# A minibinder against a DUF2203 family protein

The starting design was an 82-residue helical minibinder, set against a helix and a neighbouring loop of a DUF2203 family protein from Actinomycetota. Nothing here was measured experimentally; all structures and binding effects were predicted by computation.

Target: MDSDPVDRYFSVEQARAALPDIVEQAERLIDLRWRLADAQFDLQHAEAPDSSVPEAKALEARVHDIVEGFTQQGLQVKGVAPLLLDFPAQVEGREGLLCWLEREPDLAYWHPVELGFMGRRPIPD

Starting binder: PLTAAELLFSWEIQSEGSREALRELLAALEADDRERARRIFEKHRAVVEKNSQMTRVFEAAESDDARAREKALFFLKEHFAR

Modelled complex:
């Protein structure tokens, strides 16, 4: 998924308008990560319920579907624990990525493509 | 595929306070000292409550449910063994 080509570019306004739905899906992913960890514990211990393998597989599929949904919206998924999402954009006349880490209260940062998350700086508003 | 520790704890790399809180909690869980786990939660409440995964692990650690405590210990051991 991270290697997929850029499908579209976002304006800052478009990205911020998309964020409420993205936040909702991110919260579902956070819950699924907990449930999957719990299911993996059960698989590694003798008292695991009969349903442990199918449950873990179903949870993995749901995680994949959420991540794929982000990619299909044109986002680049840079990590899933924590969820780190980049919105392809033109910022200050150059190729950049509007950058959101799970639980950040708004979309406030961007970075040039070549610098990555560590090169984050405030979105010029 | 991500391990349980990776699913739960990668976010604390973003915070020194989170890592300190989890390290203290591991020690309390290794000692099976629920009262100590409660004190650690109270001490680090602001950091812990900002993150639903940390909140869940801390609640498990102070719980009277021994299986919940066993899971919390397992997740933390895996995390710090990496």
């Amino acid at each position: 998924m991270d290697s997929d080509p850029v499908d579209r570019y976002f304006s800052v306004e478009q990205a911020r308008a998309a964020l409420p739905d993205i936040v909702e899906q991110a919260e579902r992913l956070i819950d699924l990560r907990w449930r999957l960890a719990d299911a993996q514990f059960d698989l590694q211990h003798a008292e695991a319920p009969d349903s442990s393998v199918p449950e873990a597989k179903a949870l993995e599929a749901r995680v994949h579907d959420i991540v794929e949904g982000f990619t299909q919206q044109g986002l680049q998924v840079k990590g899933v624990a924590p969820l780190l999402l980049d919105f392809p954009a033109q910022v200050e006349g150059r190729e950049g990525l509007l950058c959101w880490l799970e639980r950040e209260p708004d979309l406030a940062y961007w970075h040039p493509v070549e610098l990555g998350f560590m090169g984050r700086r405030p979105i010029p508003d | 595929p991500l391990t349980a520790a990776e699913l739960l704890f990668s976010w604390e790399i973003q915070s020194e306070g989170s890592r300190e809180a989890l390290r203290e909690l591991l020690a309390a869980l290794e000692a099976d000292d629920r009262e100590r786990a409660r004190r650690i939660f109270e001490k680090h409440r602001a950091v812990v409550e900002k993150n639903s995964q940390m909140t869940r692990v801390f609640e498990a650690a102070e719980s009277d449910d021994a299986r919940a405590r066993e899971k919390a210990l397992f997740f933390l051991k895996e995390h710090f063994a990496r």

Residues below belong to the binder unless marked as the target's. From helix 1, Ala4, Leu7 and Leu8 gathered around target Ala37, while Ser10 hydrogen-bonded to the backbone of target Ala81 in the loop. Leu8, Gln53, Arg56, Val57 and Phe75 surrounded target Trp34. Helix 5 covered target Phe41 and formed salt bridges through Arg67 and Lys71. Each round mutated the best design so far, the incumbent.

## Around target Trp34 and Phe41

Round 1 put arginine in place of Glu12, asparagine in place of Gln53 and leucine in place of Ala60. Only Gln53 had made steady contacts, with target Trp34 and the backbone of target Ile30. The variant ranked better and became the incumbent. Asn53 hydrogen-bonded to target Arg33 and Trp34, Leu60 grazed that tryptophan, and Arg12 grazed target Lys78. The shorter amide may have fitted better, although its contribution was not isolated.

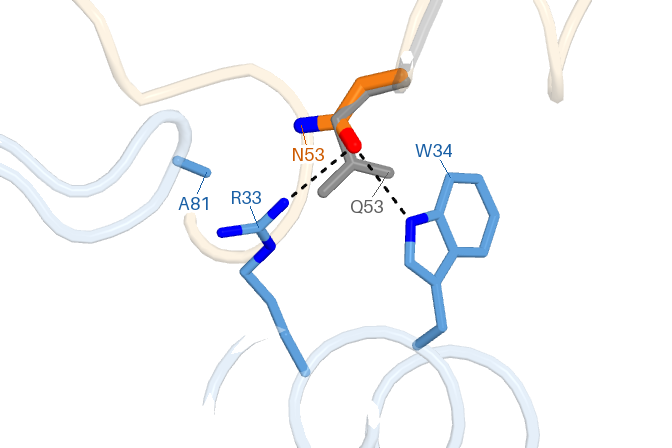
Asparagine (orange) in place of Gln53 (gray), with target Arg33, Trp34 and Ala81 (blue). In every panel, a dashed line is a polar contact in that particular model; a bond that most other predictions lack is treated as absent in the text.

Round 2 tried glycine in place of Ala4, asparagine in place of Arg67 and leucine in place of Lys71. Ala4 had contacted target Ala37 and Gln40, Arg67 had paired with target Asp42 and Glu47, and Lys71 with target Asp38. The mutations were predicted to weaken binding greatly, and no reliable pose emerged. Removing both positive charges from this acidic patch was a plausible cause.

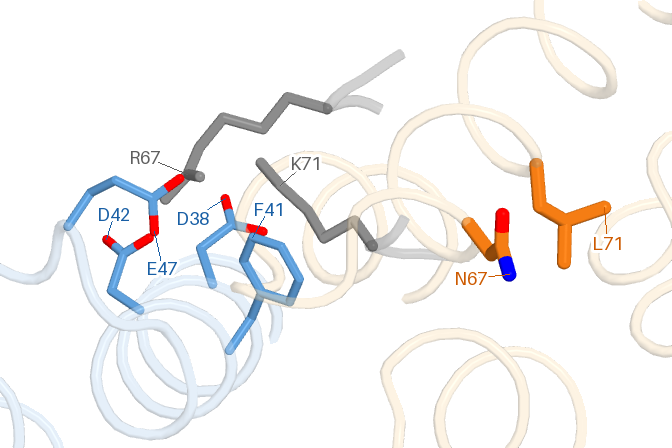
Asparagine and leucine in place of Arg67 and Lys71, with target Asp38, Phe41, Asp42 and Glu47.

## The target's loops and the binder's amino terminus

Round 3 brought glycine in place of Ala5, valine in place of Ile40 and aspartate in place of Ser52. Only Ser52 had reached the target, brushing its Glu102 and Arg103. The modelled interaction got stronger, and all three mutations were kept. Asp52 formed a salt bridge with target Arg103, the likeliest explanation, since the other two positions still lacked steady contacts.

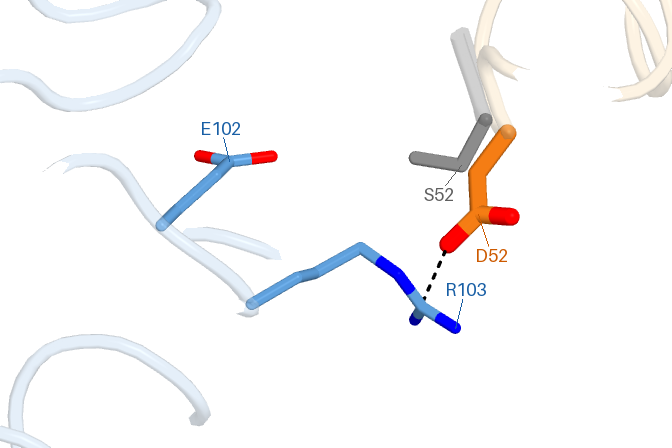
Aspartate in place of Ser52, with target Glu102 and Arg103.

Round 4 put phenylalanine in place of Leu7, tyrosine in place of Phe9 and glutamate in place of Lys71. Leu7 had nestled against target Arg33, Leu36 and Ala37, Phe9 had skimmed target Ala81, and Lys71 had met target Asp38 and Phe41. The variant ranked far worse and could not be placed with confidence. Glutamate probably repelled target Asp38, and a ring may have crowded the leucine's site.

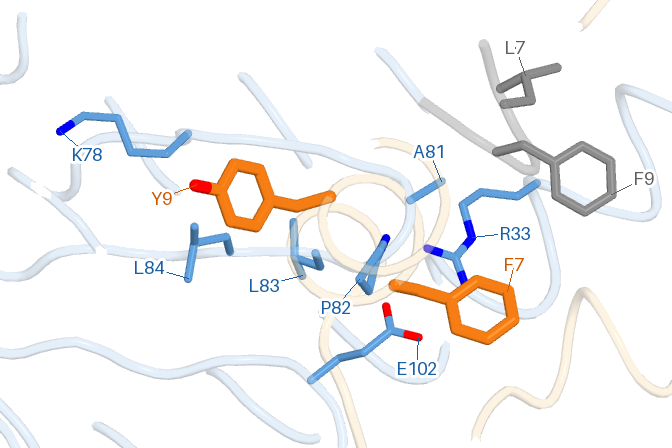
Phenylalanine and tyrosine in place of Leu7 and Phe9, with target Arg33, Ala81, Pro82 and their neighbours.

Round 5 introduced arginine in place of Pro1, which had grazed target Glu60, and alanine in place of His79, which had no steady partner. The pair was expected to enhance affinity and was carried forward. Arg1 still only brushed target Glu60, while Ser10 gained hydrogen bonds to the backbone of target Val80 and Ala81, and Leu7 left target Arg33. Charge attraction or better seating of the loop may have helped.

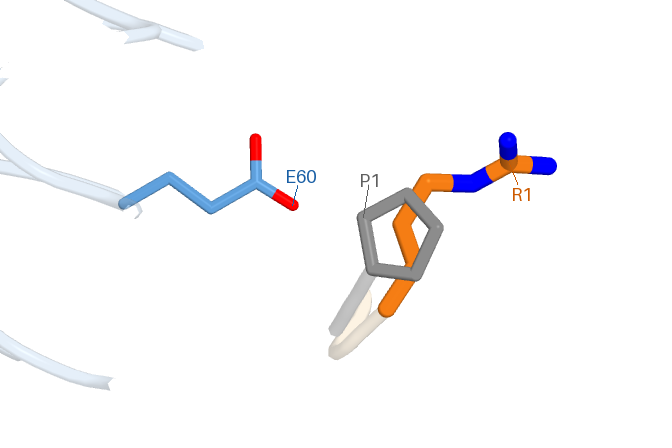
Arginine in place of Pro1, with target Glu60.

## Helices 4 and 5 on the target's aromatic face

Round 6 combined histidine in place of Phe9, tyrosine in place of Arg56 and valine in place of Phe74. Phe9 had skimmed target Ala81, Arg56 had lain on target Trp34, and Phe74 had spanned target Gln40, Phe41 and Gln44. This was predicted to destabilize the complex severely. No dependable pose remained, perhaps because valine, short and poorly suited to helices, could not cover the ring's footprint.

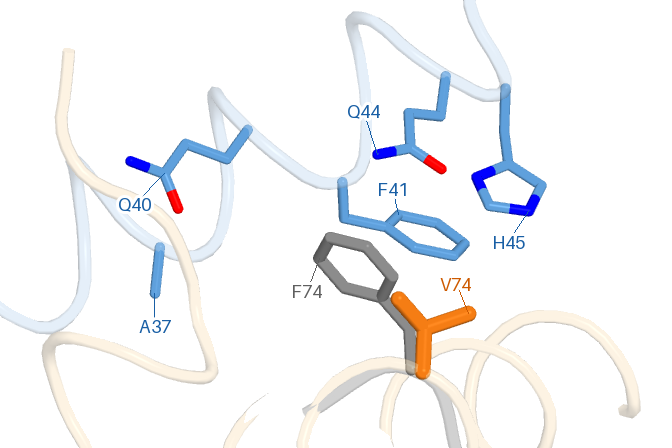
Valine in place of Phe74, with target Ala37, Gln40, Phe41, Gln44 and His45.

Round 7 tested leucine in place of Arg1, tyrosine in place of Gln14 and asparagine in place of Lys71. Arg1 had lightly touched target Glu60, as had Gln14 target Ala81 and Pro82, while Lys71 had paired with target Asp38. The variant ranked worse. It sat differently, with Leu1 on target Thr71, Tyr14 on target Phe41, and Asn71 at target Leu101 and Glu102. The lost salt bridge may have helped set the original orientation.

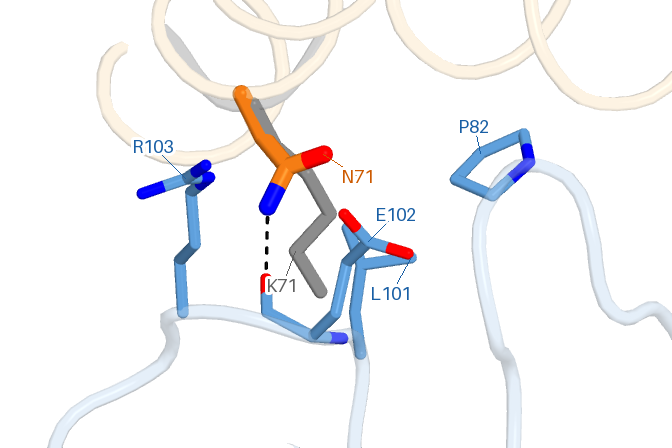
Asparagine in place of Lys71, with target Pro82, Leu101, Glu102 and Arg103.

Round 8 put glutamine in place of Arg56, isoleucine in place of Leu60 and histidine in place of Lys71. The first two had touched target Trp34, Leu60 only faintly, and Lys71 had met target Asp38 and Phe41. The modelled interaction got much weaker. The binder again moved, taking Gln56 to target Pro82 and Leu84, and Ile60 and His71 to the area of target Leu101. Histidine, shorter and mostly neutral, was probably a poor substitute for lysine.

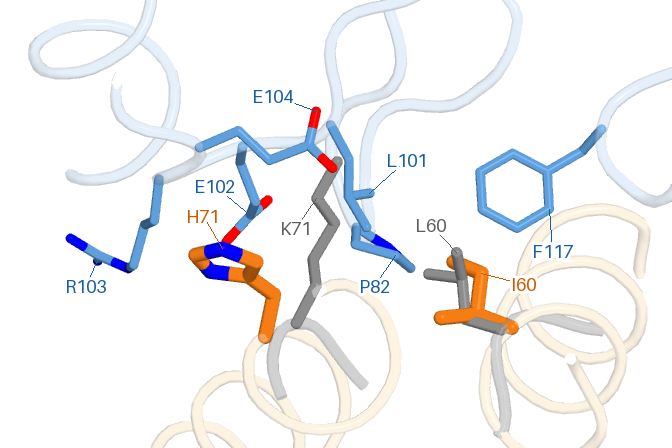
Histidine and isoleucine in place of Lys71 and Leu60, with target Pro82, Leu101 to Glu104, and Phe117.

Round 9 used valine in place of Arg12, glutamine in place of Arg56 and leucine in place of Phe74. Arg12 had grazed target Lys78, Arg56 had covered target Trp34, and Phe74 had rested on target Gln40, Phe41 and Gln44. The set was expected to reduce affinity sharply and gave no trustworthy pose. Trimming the cover over both target aromatics may have cost too much.

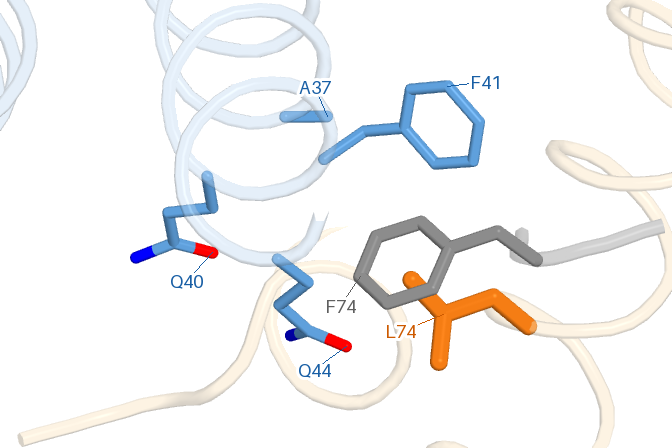
Leucine in place of Phe74, with target Ala37, Gln40, Phe41 and Gln44.

## The binder's periphery and the end of helix 1

Round 10 put alanine in place of Gly17, a helix 2 residue without steady target contact. Predicted binding was essentially unchanged, so the incumbent stayed. Ala17 also found no partner; elsewhere, Val57 gained packing on target Trp34 and Ser10 lost it on target Ala81.

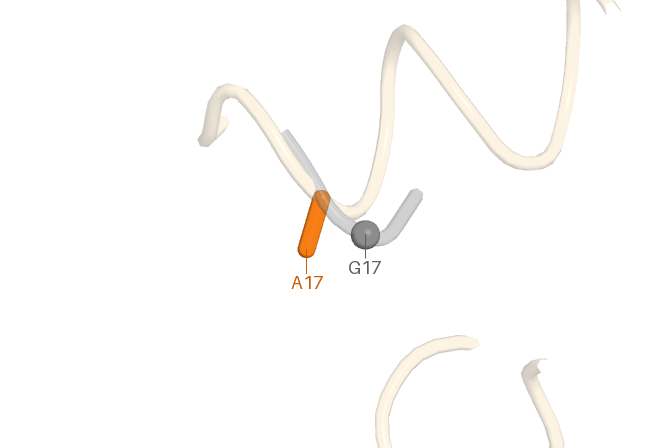
Alanine in place of Gly17, with no target residue near enough to draw.

Round 11 paired glycine in place of Leu8 with aspartate in place of Ser10. Leu8 had sat against target Arg33, Trp34 and Ala37, and Ser10 had bonded to the backbone of target Val80 and Ala81. The variant ranked far worse. Gly8 merely brushed target Ala81, Asp10 kept only a main-chain hydrogen bond to it, and Leu2 and Ala4 lost contacts. New hydrogen bonds from Asn53 apparently could not make up for the missing leucine bulk and serine hydroxyl.

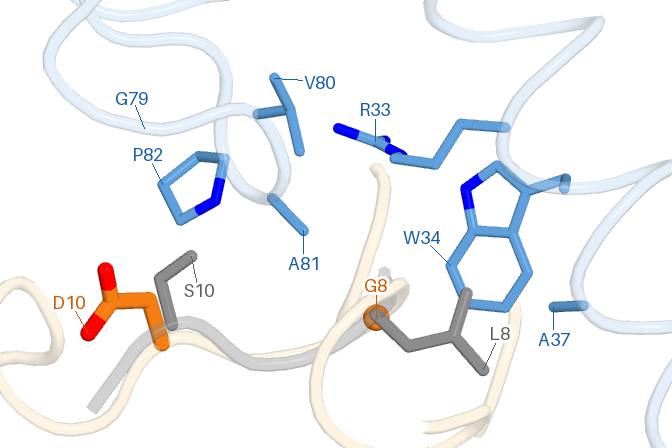
Glycine and aspartate in place of Leu8 and Ser10, with target Arg33, Trp34, Ala37 and Gly79 to Pro82.

Round 12 tried glutamine in place of Arg82, the terminal residue, which had no steady partner. It was predicted to strengthen binding and was kept. Gln82 made no steady contact either, so the local picture did not explain the gain. Elsewhere, Leu7 returned to target Arg33, and Gln14 hydrogen-bonded to the backbone of target Ala81, where Ser10 lost its packing.

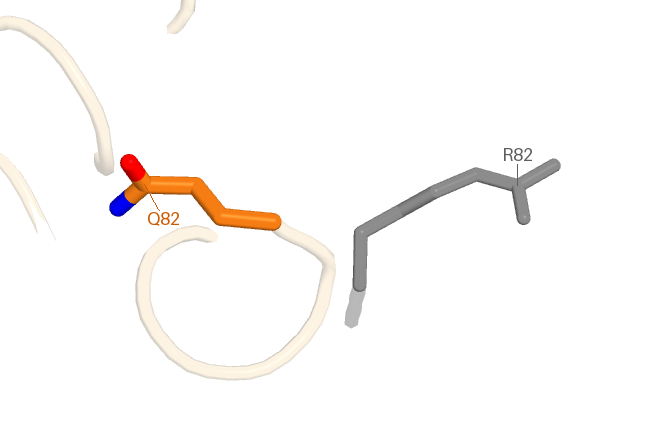
Glutamine in place of Arg82, with no target residue near enough to draw.

## Phe74 and the binder's loop at Ile13

Round 13 put serine in place of Thr3, which had grazed target Gln40, and leucine in place of Phe74, which had covered target Gln40, Phe41 and Gln44. The modelled interaction got weaker. Leu74 reached only target Phe41, and Lys71 lost its packing against target Asp38. Hydrophobicity alone seemed insufficient without the ring's breadth.

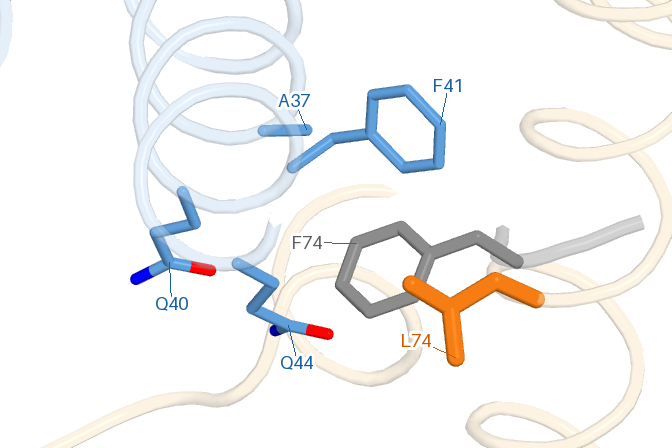
Leucine in place of Phe74, with target Ala37, Gln40, Phe41 and Gln44.

Round 14 tested valine in place of Ile13, which had leaned on target Pro82 and Leu84. It ranked about the same and was not adopted. Valine kept both contacts, suggesting that isoleucine's extra carbon added little.

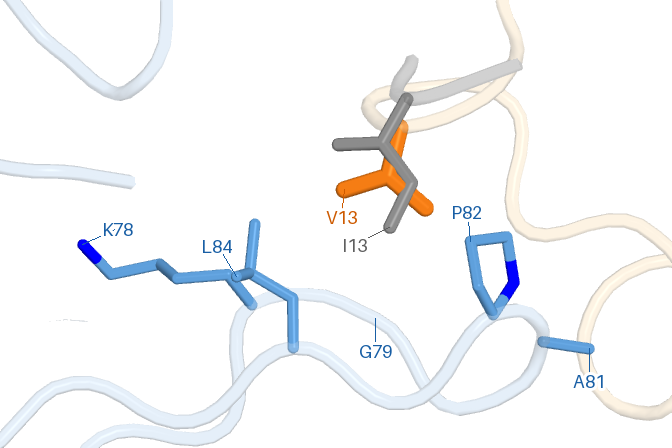
Valine in place of Ile13, with target Lys78, Gly79, Ala81, Pro82 and Leu84.

Round 15 introduced glutamate in place of both Leu8 and Lys50, and serine in place of Phe74. Leu8 had lain against target Trp34 and Ala37, and Phe74 against target Gln40, Phe41 and Gln44; Lys50 had no steady contact. The mutations were predicted to destabilize the complex greatly, and the pose became uncertain. Making two hydrophobic anchors polar was the probable cause.

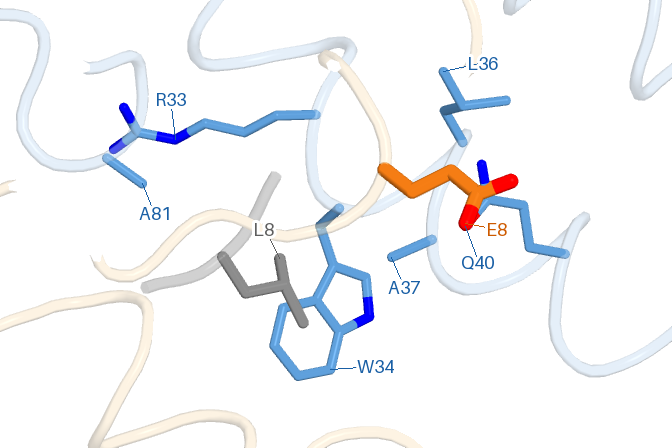
Glutamate in place of Leu8, with target Arg33, Trp34, Leu36, Ala37, Gln40 and Ala81.

Round 16 put phenylalanine in place of Asn53, which had touched target Trp34, and tyrosine in place of Phe74, which had spanned target Gln40, Phe41 and Gln44. The variant ranked far worse. Both new rings preserved those contacts, leaving the reason unclear. Ile13 gained target Phe117, but Leu7 and Ser10 lost contacts and Asp52 came near the like-charged target Glu102, so added bulk may have shifted the fit.

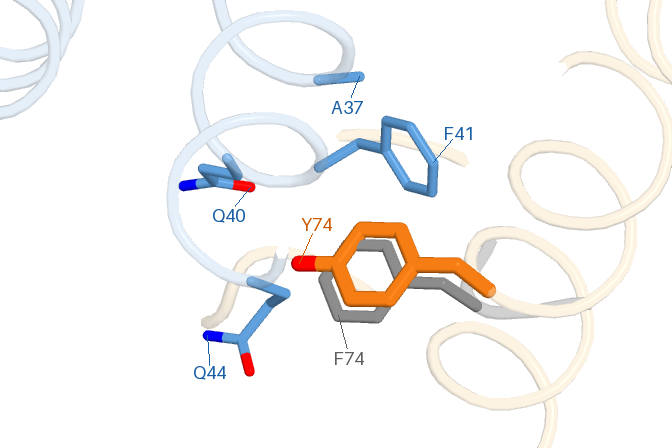
Tyrosine in place of Phe74, with target Ala37, Gln40, Phe41 and Gln44.

## The whole interface

The best design came from round 12 and also carried the mutations of rounds 1, 3 and 5. It ranked far better than the start, with a confidently predicted interface in which Arg1 formed a salt bridge with target Glu60.

Final binder: RLTAGELLFSWRIQSEGSREALRELLAALEADDRERARRVFEKHRAVVEKNDNMTRVFELAESDDARAREKALFFLKEAFAQ

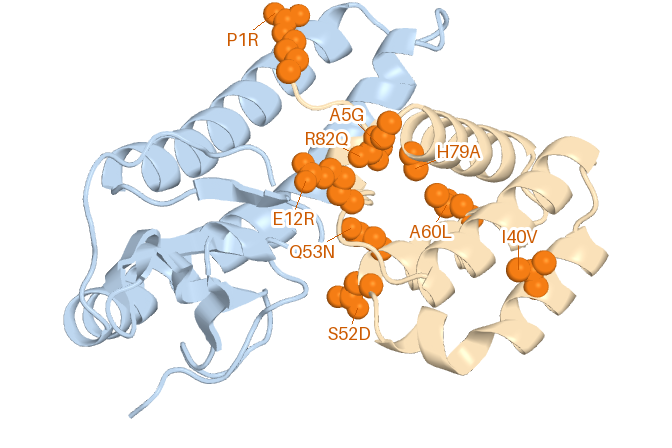
The final complex, with the target pale blue, the binder pale orange and side chains that differ from the start as orange spheres.

The predictions favored close cover over the target's helical face: Ala4, Leu7 and Leu8 around target Ala37; a compact Asn53, with Arg56, Leu60 and Phe75, around target Trp34; and phenylalanine at 74 across target Gln40, Phe41 and Gln44. Around that core they favored complementary charges, with Lys71 facing target Asp38, Arg67 facing target Asp42 and Glu47, and Asp52 facing target Arg103. At the target's loop they favored a small hydrogen-bond donor at binder position 10, and accepted isoleucine or valine at 13.

The predictions argued against removing the positive charge at 71, making position 8 tiny or acidic, and replacing Arg56 or Phe74. Those mutations always came with others, so their individual costs remained inferences.